# Changes to an antibody Fv against a Paenibacillaceae mRNA interferase

The target was an mRNA interferase from Paenibacillaceae: MAQIIDWLQTERTIQRGELYLCDLPAERGSVQSKYRPVIILQNNTGNRHSPTTLIAPLTRQNKPLPTHVHLREGIAGLLYDSHVLCEQIRTIDKSCLAKYIGKIDFDTEEFRNIEKSILISLGFK

The starting antibody Fv, numbered sequentially along each chain, was: VH: EVKLQESGGGLVQPGGSLKLSCATSGFTFSDYSMYWVRQTPEKRLEWVAYITKDGSYTYYPDTVKGRFTISRDNAKNTLYLQMSRLKSEDTAMYYCARGTSEPVSAYWGQGTTVTVSS VL: DIVLTQSPSSLSASLGDTITITCHASQNIDGLISWYQQKPGNIPKLLIYKASNLFTGVPSRFSGSGSGTGFTLTISSLQPEDIATYYCQQGIVHPLTFGGGTKLEIK

Folding the sequences together gives this model.
């Protein structure tokens, strides 16, 4: 029983809607890189079974675009007003994820806005 | 002049409860997030509660989560800390602190002492 | 939680000296470190935020540097009023955490 509990505690699966500090690989141009918060966007079947996941980076810089979603300071444990860059969705290896920050609930306006902005970014609607 | 004044500290037995208040003046209280910070007799500092400017979000470290509740009354310019199930390790000087756009504080009250002892 | 380890825990120096205090973070905090001064009998006062930005009214003999996991506070031309305990604090994730402090004394 104790060994099973330890195993569960050490094999934590990332979940869609979670925020992490992330060591994003260097990229060219205007693509966000460096150490910054990201949101997990991949479905949880993928999160359980793949060594990679899909993320969008967060920035403190406010540039109003239909593909940027404002997250108020305090939501999901965020220390700053932040903006999700949904047009910069990318695959990363899970090893790039560092400290857990918090989770945005699926039934919030913020999460619905992220979903809409992803669709816009990919050319839907 | 920014002023922060804590009150409500005192001696309480383990398992007891206490409610701290922080009266503020000299700034627009509702524009600022607020913190409670404590300093133990060993001089260690710990952030123990956070609340956003409109009260929509709070945060607590695991050491006090479930036992402490931060709240604010923006109409009365007052911050609160409800402490329950107090332990001897909660003995400290408790400060209220005004937040900034960075997660730091330049404005602290003078503190109120909480002693948890049998 | 992110642990901040300050070194040294205490320090004795002469007036006019330049001294350094270090703070090591248990994980990458980018440049989101701040430094506080607490003189005996007083409340903590903010000196530096975001590693190197002096807070308003802080003398220029105080400076900070570092990124990632290693940070320093430097006090040049040490003055008698600099007798205090100095604390670092990370501001990258909740819970915000402090270092254990460095007590500075003048010989």

All structures and shifts in binding below came from computation, and none was measured.

## The light-chain loops

The first mutant, light-chain H94R in CDR-L3, was predicted to bind far worse than the starting design, which remained the incumbent. The histidine had rested against G77 and L79 in a target loop. Arginine still reached L79, and it formed a salt bridge with target E73 and a hydrogen bond to the backbone of target L78. However, heavy-chain Y57 came away from target I75, and heavy-chain P103 from target L79. The long, charged side chain may have disturbed nonpolar packing that was worth more than its new polar bonds.

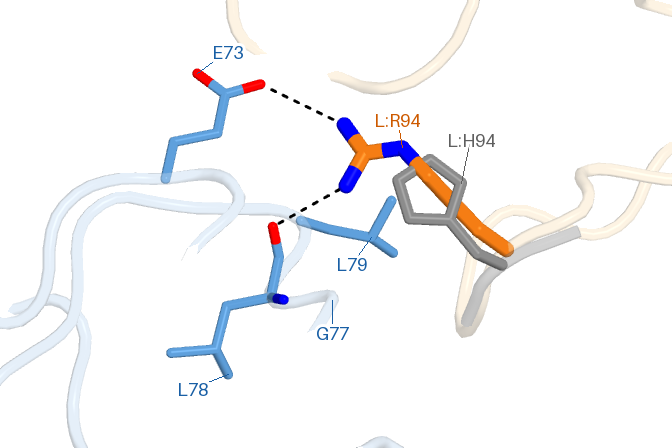
Light-chain H94R is shown with the old side chain in gray, the new one in orange, and target E73, G77, L78 and L79 in blue. Dashes in these pictures mark polar contacts in a single prediction; a bond that most other predictions lack is treated as absent in the text.

Light-chain I92M, in the same CDR, made the modelled interaction much weaker. Isoleucine had lain against L21 and Y35, both on target strands, whereas the methionine mutant could not be placed reliably on the target. A flexible, unbranched chain was perhaps a poor substitute for a compact, branched one on this hydrophobic patch.

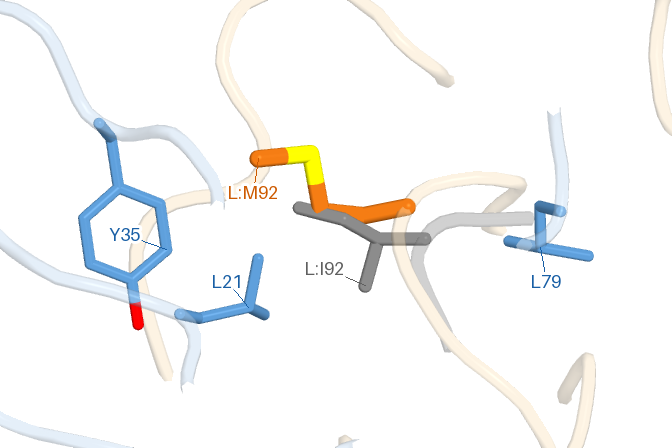
Light-chain I92M is drawn with target L21, Y35 and L79.

Light-chain L96N, further along CDR-L3, underperformed by a wide margin in silico. The original leucine had met target L79 in a simple pairing of nonpolar side chains. With asparagine, the arrangement of the complex became uncertain. A polar amide would be expected to make a poor partner for leucine, since it sheds water there without finding hydrogen bonds in return.

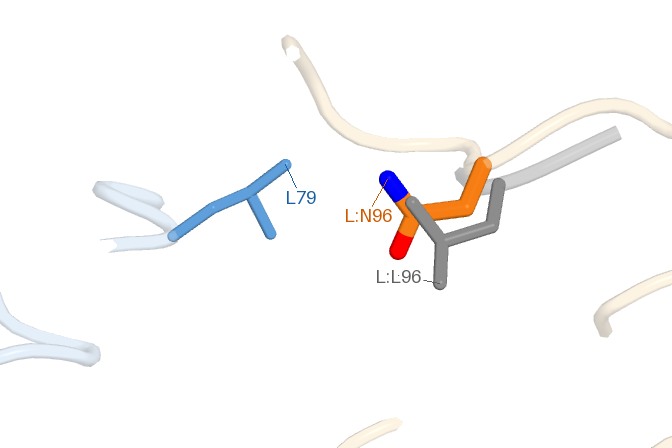
Light-chain L96N appears beside target L79.

Light-chain L96F was far inferior to the incumbent by the score. Phenylalanine offered target L79 a hydrophobic partner, as leucine had, yet no dependable binding geometry emerged. Taken with the asparagine result, this suggested that the position needed something of leucine's size and shape as well as its nonpolar character.

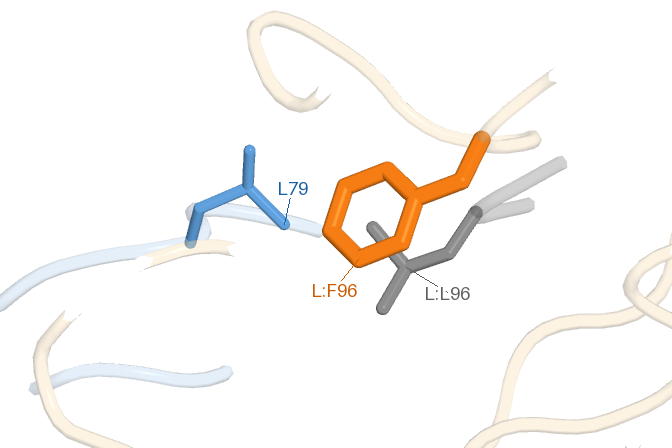
Light-chain L96F appears beside target L79.

In CDR-L1, light-chain D30Y was computed to be highly unfavorable. Aspartate had only grazed target Y35, and the prediction did not settle on a position for the tyrosine mutant. Losing so faint a contact did not explain the result, though the bulky ring may have crowded this edge of the interface.

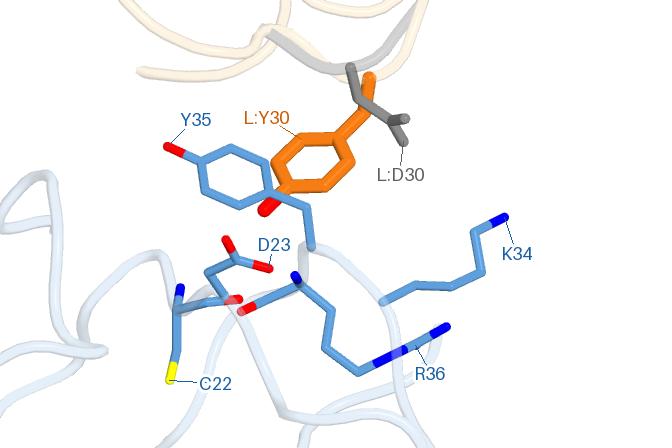
Light-chain D30Y is laid onto the earlier design's pose, with target C22, D23, K34, Y35 and R36.

With light-chain I92L, back in CDR-L3, the modelled interaction became far weaker. Leucine is an isomer of isoleucine, but the fit against target L21 and Y35 gave way to an unreliable model. Because methionine had fared similarly, hydrophobicity alone seemed insufficient. Isoleucine branches right next to the backbone, which neither replacement does, and that shape may have been what suited the patch.

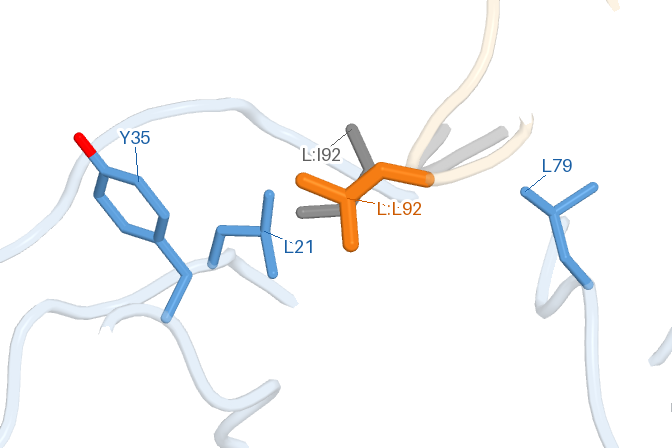
Light-chain I92L is shown with target L21, Y35 and L79.

Next door, light-chain V93A was predicted to bind about as well as the incumbent and was not kept. Valine had contacted both L21 and K99 of the target, while the shorter alanine reached only K99. The contact with L21 from this position therefore appeared dispensable.

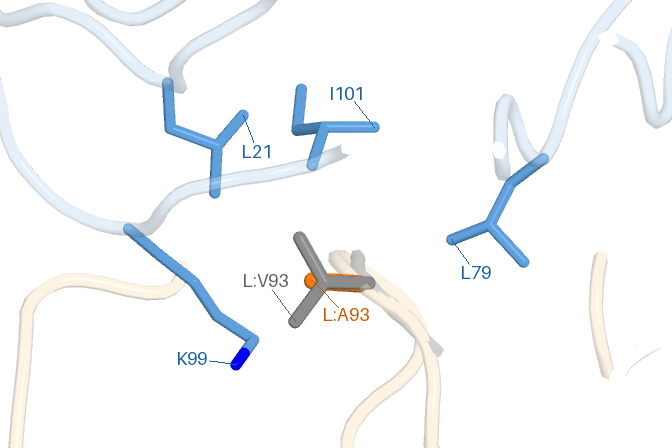
Light-chain V93A is drawn among target L21, L79, K99 and I101.

## CDR-H3, CDR-H2 and CDR-L3

Heavy-chain S101W, in CDR-H3, greatly underperformed the incumbent in silico. The small serine had made only glancing contact with target loop residues R60 and Y80. With tryptophan there was no trustworthy complex from which to read new contacts. One plausible reading was that the indole ring had no room, since a lightly engaged residue need not have empty space beside it.

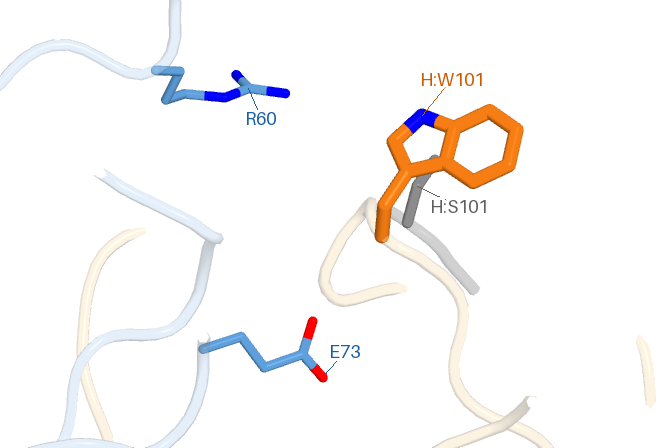
Heavy-chain S101W is shown with target R60 and E73.

Heavy-chain S56K, in CDR-H2, was predicted to bind better and became the incumbent. Serine had scarcely reached target R72, and lysine put a positive charge near that arginine, which would ordinarily be repulsive. The local contact thus did not explain the gain. Elsewhere, heavy-chain S33 acquired a hydrogen bond to target E73, and heavy-chain Y59 settled against target G74 and hydrogen-bonded to its backbone. The benefit may have been indirect, through a small shift in how the heavy chain sat on this target loop.

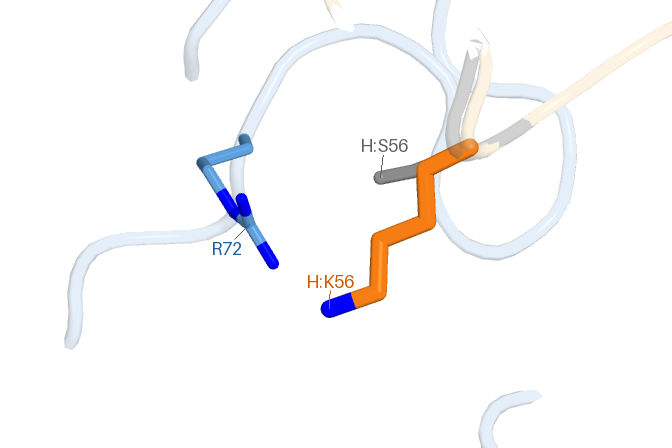
Heavy-chain S56K is drawn next to target R72.

Light-chain V93A, now made on the incumbent carrying heavy-chain S56K, left the modelled interaction essentially unchanged. Alanine again held on to target K99 and gave up target L21, while light-chain I2 and Q27 picked up contacts with K99. Valine was retained, although a smaller residue had now been tolerated in both backgrounds.

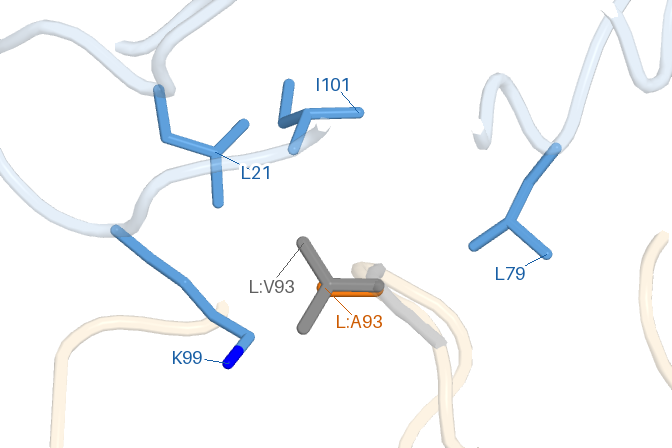
Light-chain V93A appears with target L21, L79, K99 and I101.

Heavy-chain P103V, in CDR-H3, came out about level with the incumbent by the score and was not carried forward. Proline had sat against target L79 and Y80, whereas valine merely brushed Y80. Heavy-chain E102 lost its salt bridge to target R60 and its hydrogen bond to target Y80, and light-chain L32 also parted from Y80. In exchange, light-chain G91 gained a backbone hydrogen bond with that tyrosine. Either this compensated, or the lost contacts mattered less than their chemistry suggested.

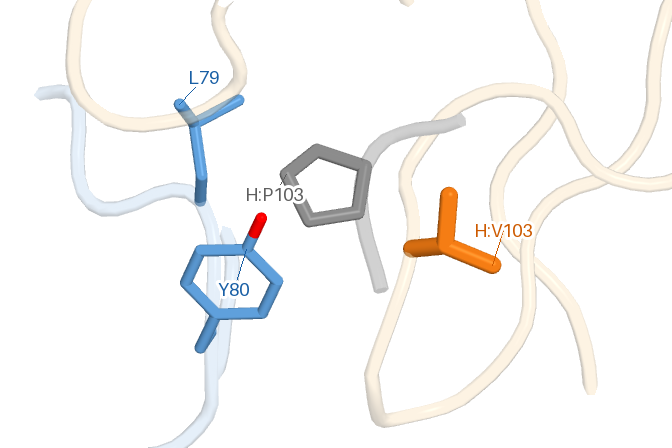
Heavy-chain P103V is shown with target L79 and Y80.

Light-chain V93F was predicted to bind much worse. Valine had fitted against target L21 and K99, but the phenylalanine mutant had no well-defined placement. Since alanine had been tolerated, the likeliest inference was an upper limit on size at this CDR-L3 position.

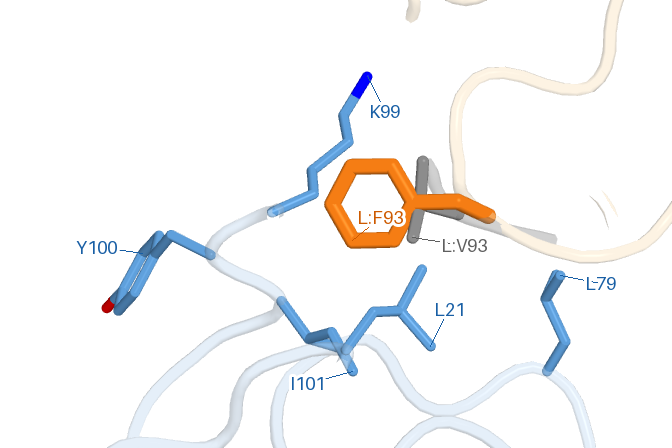
Light-chain V93F is drawn with target L21, L79, K99, Y100 and I101.

In CDR-H2, heavy-chain Y59W was computed to be roughly neutral, so the incumbent stood. Tyrosine had lain over target G74 and G77 and hydrogen-bonded to their backbones. Tryptophan, which lacks the hydroxyl, only skimmed G77. The bond from heavy-chain S33 to target E73 also disappeared, while light-chain G91 gained a backbone hydrogen bond with target Y80. The contacts that had arrived with heavy-chain S56K were thus lost at little apparent cost, casting doubt on them as the whole explanation for that earlier gain.

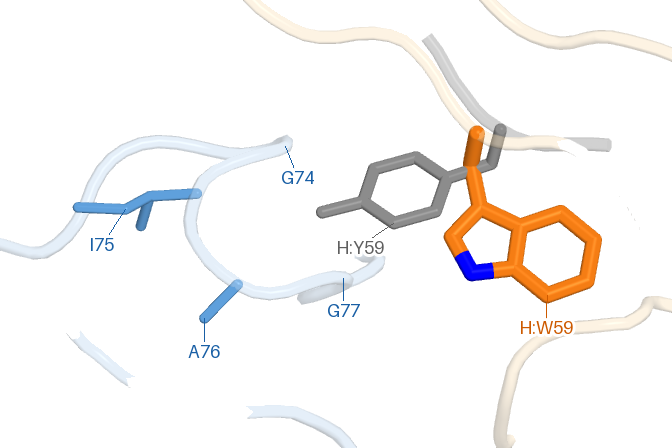
Heavy-chain Y59W appears alongside target G74, I75, A76 and G77.

Heavy-chain G99R, in CDR-H3, outperformed the incumbent in silico and replaced it, with heavy-chain S56K retained. Glycine, having no side chain, had made no lasting contact with the target. Arginine lay along target E73, formed a salt bridge with it, and donated a hydrogen bond to the backbone of target L79. Heavy-chain E102 also gained packing against target Y80, although heavy-chain Y59 lost its hold on target G74 and its hydrogen bond to the backbone of target G77.

The gain probably came from a long, positive side chain reaching both a carboxylate and the backbone of the target loop. Light-chain H94R had also bridged to target E73, but it had displaced a residue already engaged with the target. That contrast suggested that the value of a salt bridge depended on where it was built from.

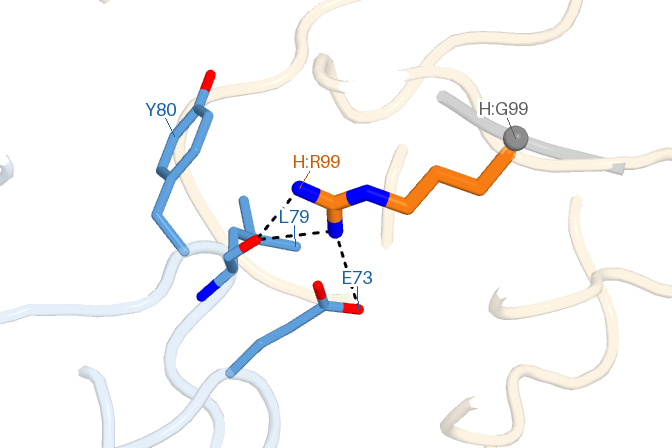
Heavy-chain G99R is shown with target E73, L79 and Y80.

## CDR-L1 and CDR-H1

Light-chain D30E made no appreciable difference to predicted binding and was not adopted. Glutamate, longer by a methylene, rested against target Y35, which aspartate had hardly reached. Meanwhile, light-chain N28 lost its backbone hydrogen bond with that tyrosine, so the effects may have cancelled. This CDR-L1 position accepted either acid but not tyrosine, leaving open whether charge or size mattered more.

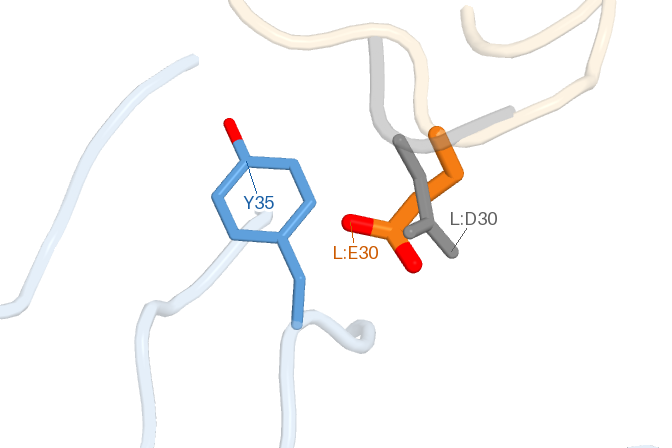
Light-chain D30E is drawn beside target Y35.

Heavy-chain S33N, in CDR-H1, performed much like the incumbent in silico, and serine stayed. Both the serine and the asparagine hydrogen-bonded to target E73. One small polar donor apparently served as well as the other.

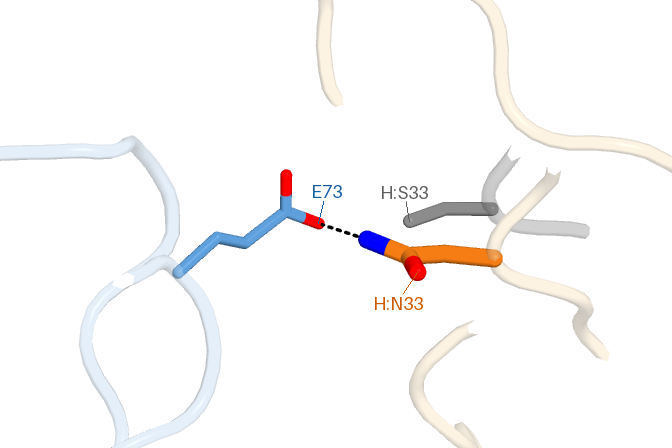
Heavy-chain S33N is drawn beside target E73.

## The whole interface

The best design carried heavy-chain S56K + G99R and was predicted to bind far better than the starting Fv, with a confidently modelled interface.

Its sequence was: VH: EVKLQESGGGLVQPGGSLKLSCATSGFTFSDYSMYWVRQTPEKRLEWVAYITKDGKYTYYPDTVKGRFTISRDNAKNTLYLQMSRLKSEDTAMYYCARRTSEPVSAYWGQGTTVTVSS VL: DIVLTQSPSSLSASLGDTITITCHASQNIDGLISWYQQKPGNIPKLLIYKASNLFTGVPSRFSGSGSGTGFTLTISSLQPEDIATYYCQQGIVHPLTFGGGTKLEIK

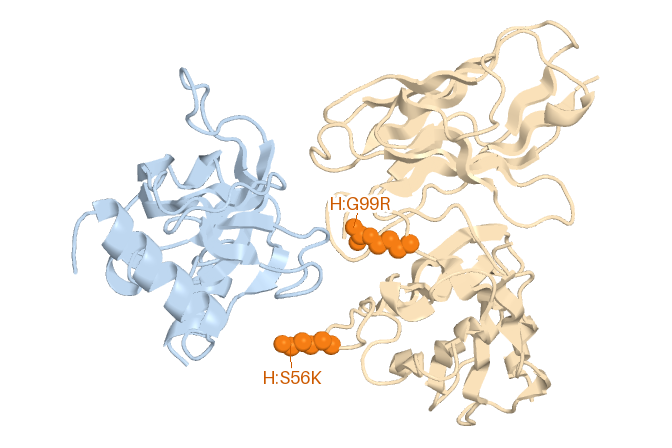
The whole final complex is shown with the target in pale blue, the binder in pale orange, and the side chains from heavy-chain S56K + G99R as orange spheres.

The predictions favored a binder that met the target loop from R72 to Y80 with both polar and nonpolar side chains. Target E73 was best served by an arginine at heavy-chain 99, alongside hydrogen bonds from heavy-chain Y50 and a small donor at heavy-chain 33. Heavy-chain D54 paired with target R72, and the ring of heavy-chain Y57 covered target R72, G74 and I75. Lysine was preferred to serine at heavy-chain 56, for reasons that remained unclear. Heavy-chain E102 and P103 engaged target R60, L79 and Y80, though their contacts could be traded away with little predicted effect.

On the light chain, the predictions favored closely matched shapes: isoleucine at 92 against target L21 and Y35, histidine at 94 against target G77 and L79, and leucine at 96 against target L79. Light-chain 93 suited a small nonpolar residue, and light-chain 30 either acid, near the contact between light-chain N28 and target Y35. They disfavored large aromatic rings at light-chain 30, 93 and 96 and heavy-chain 101, arginine at light-chain 94, asparagine at light-chain 96, and even conservative replacements of light-chain I92.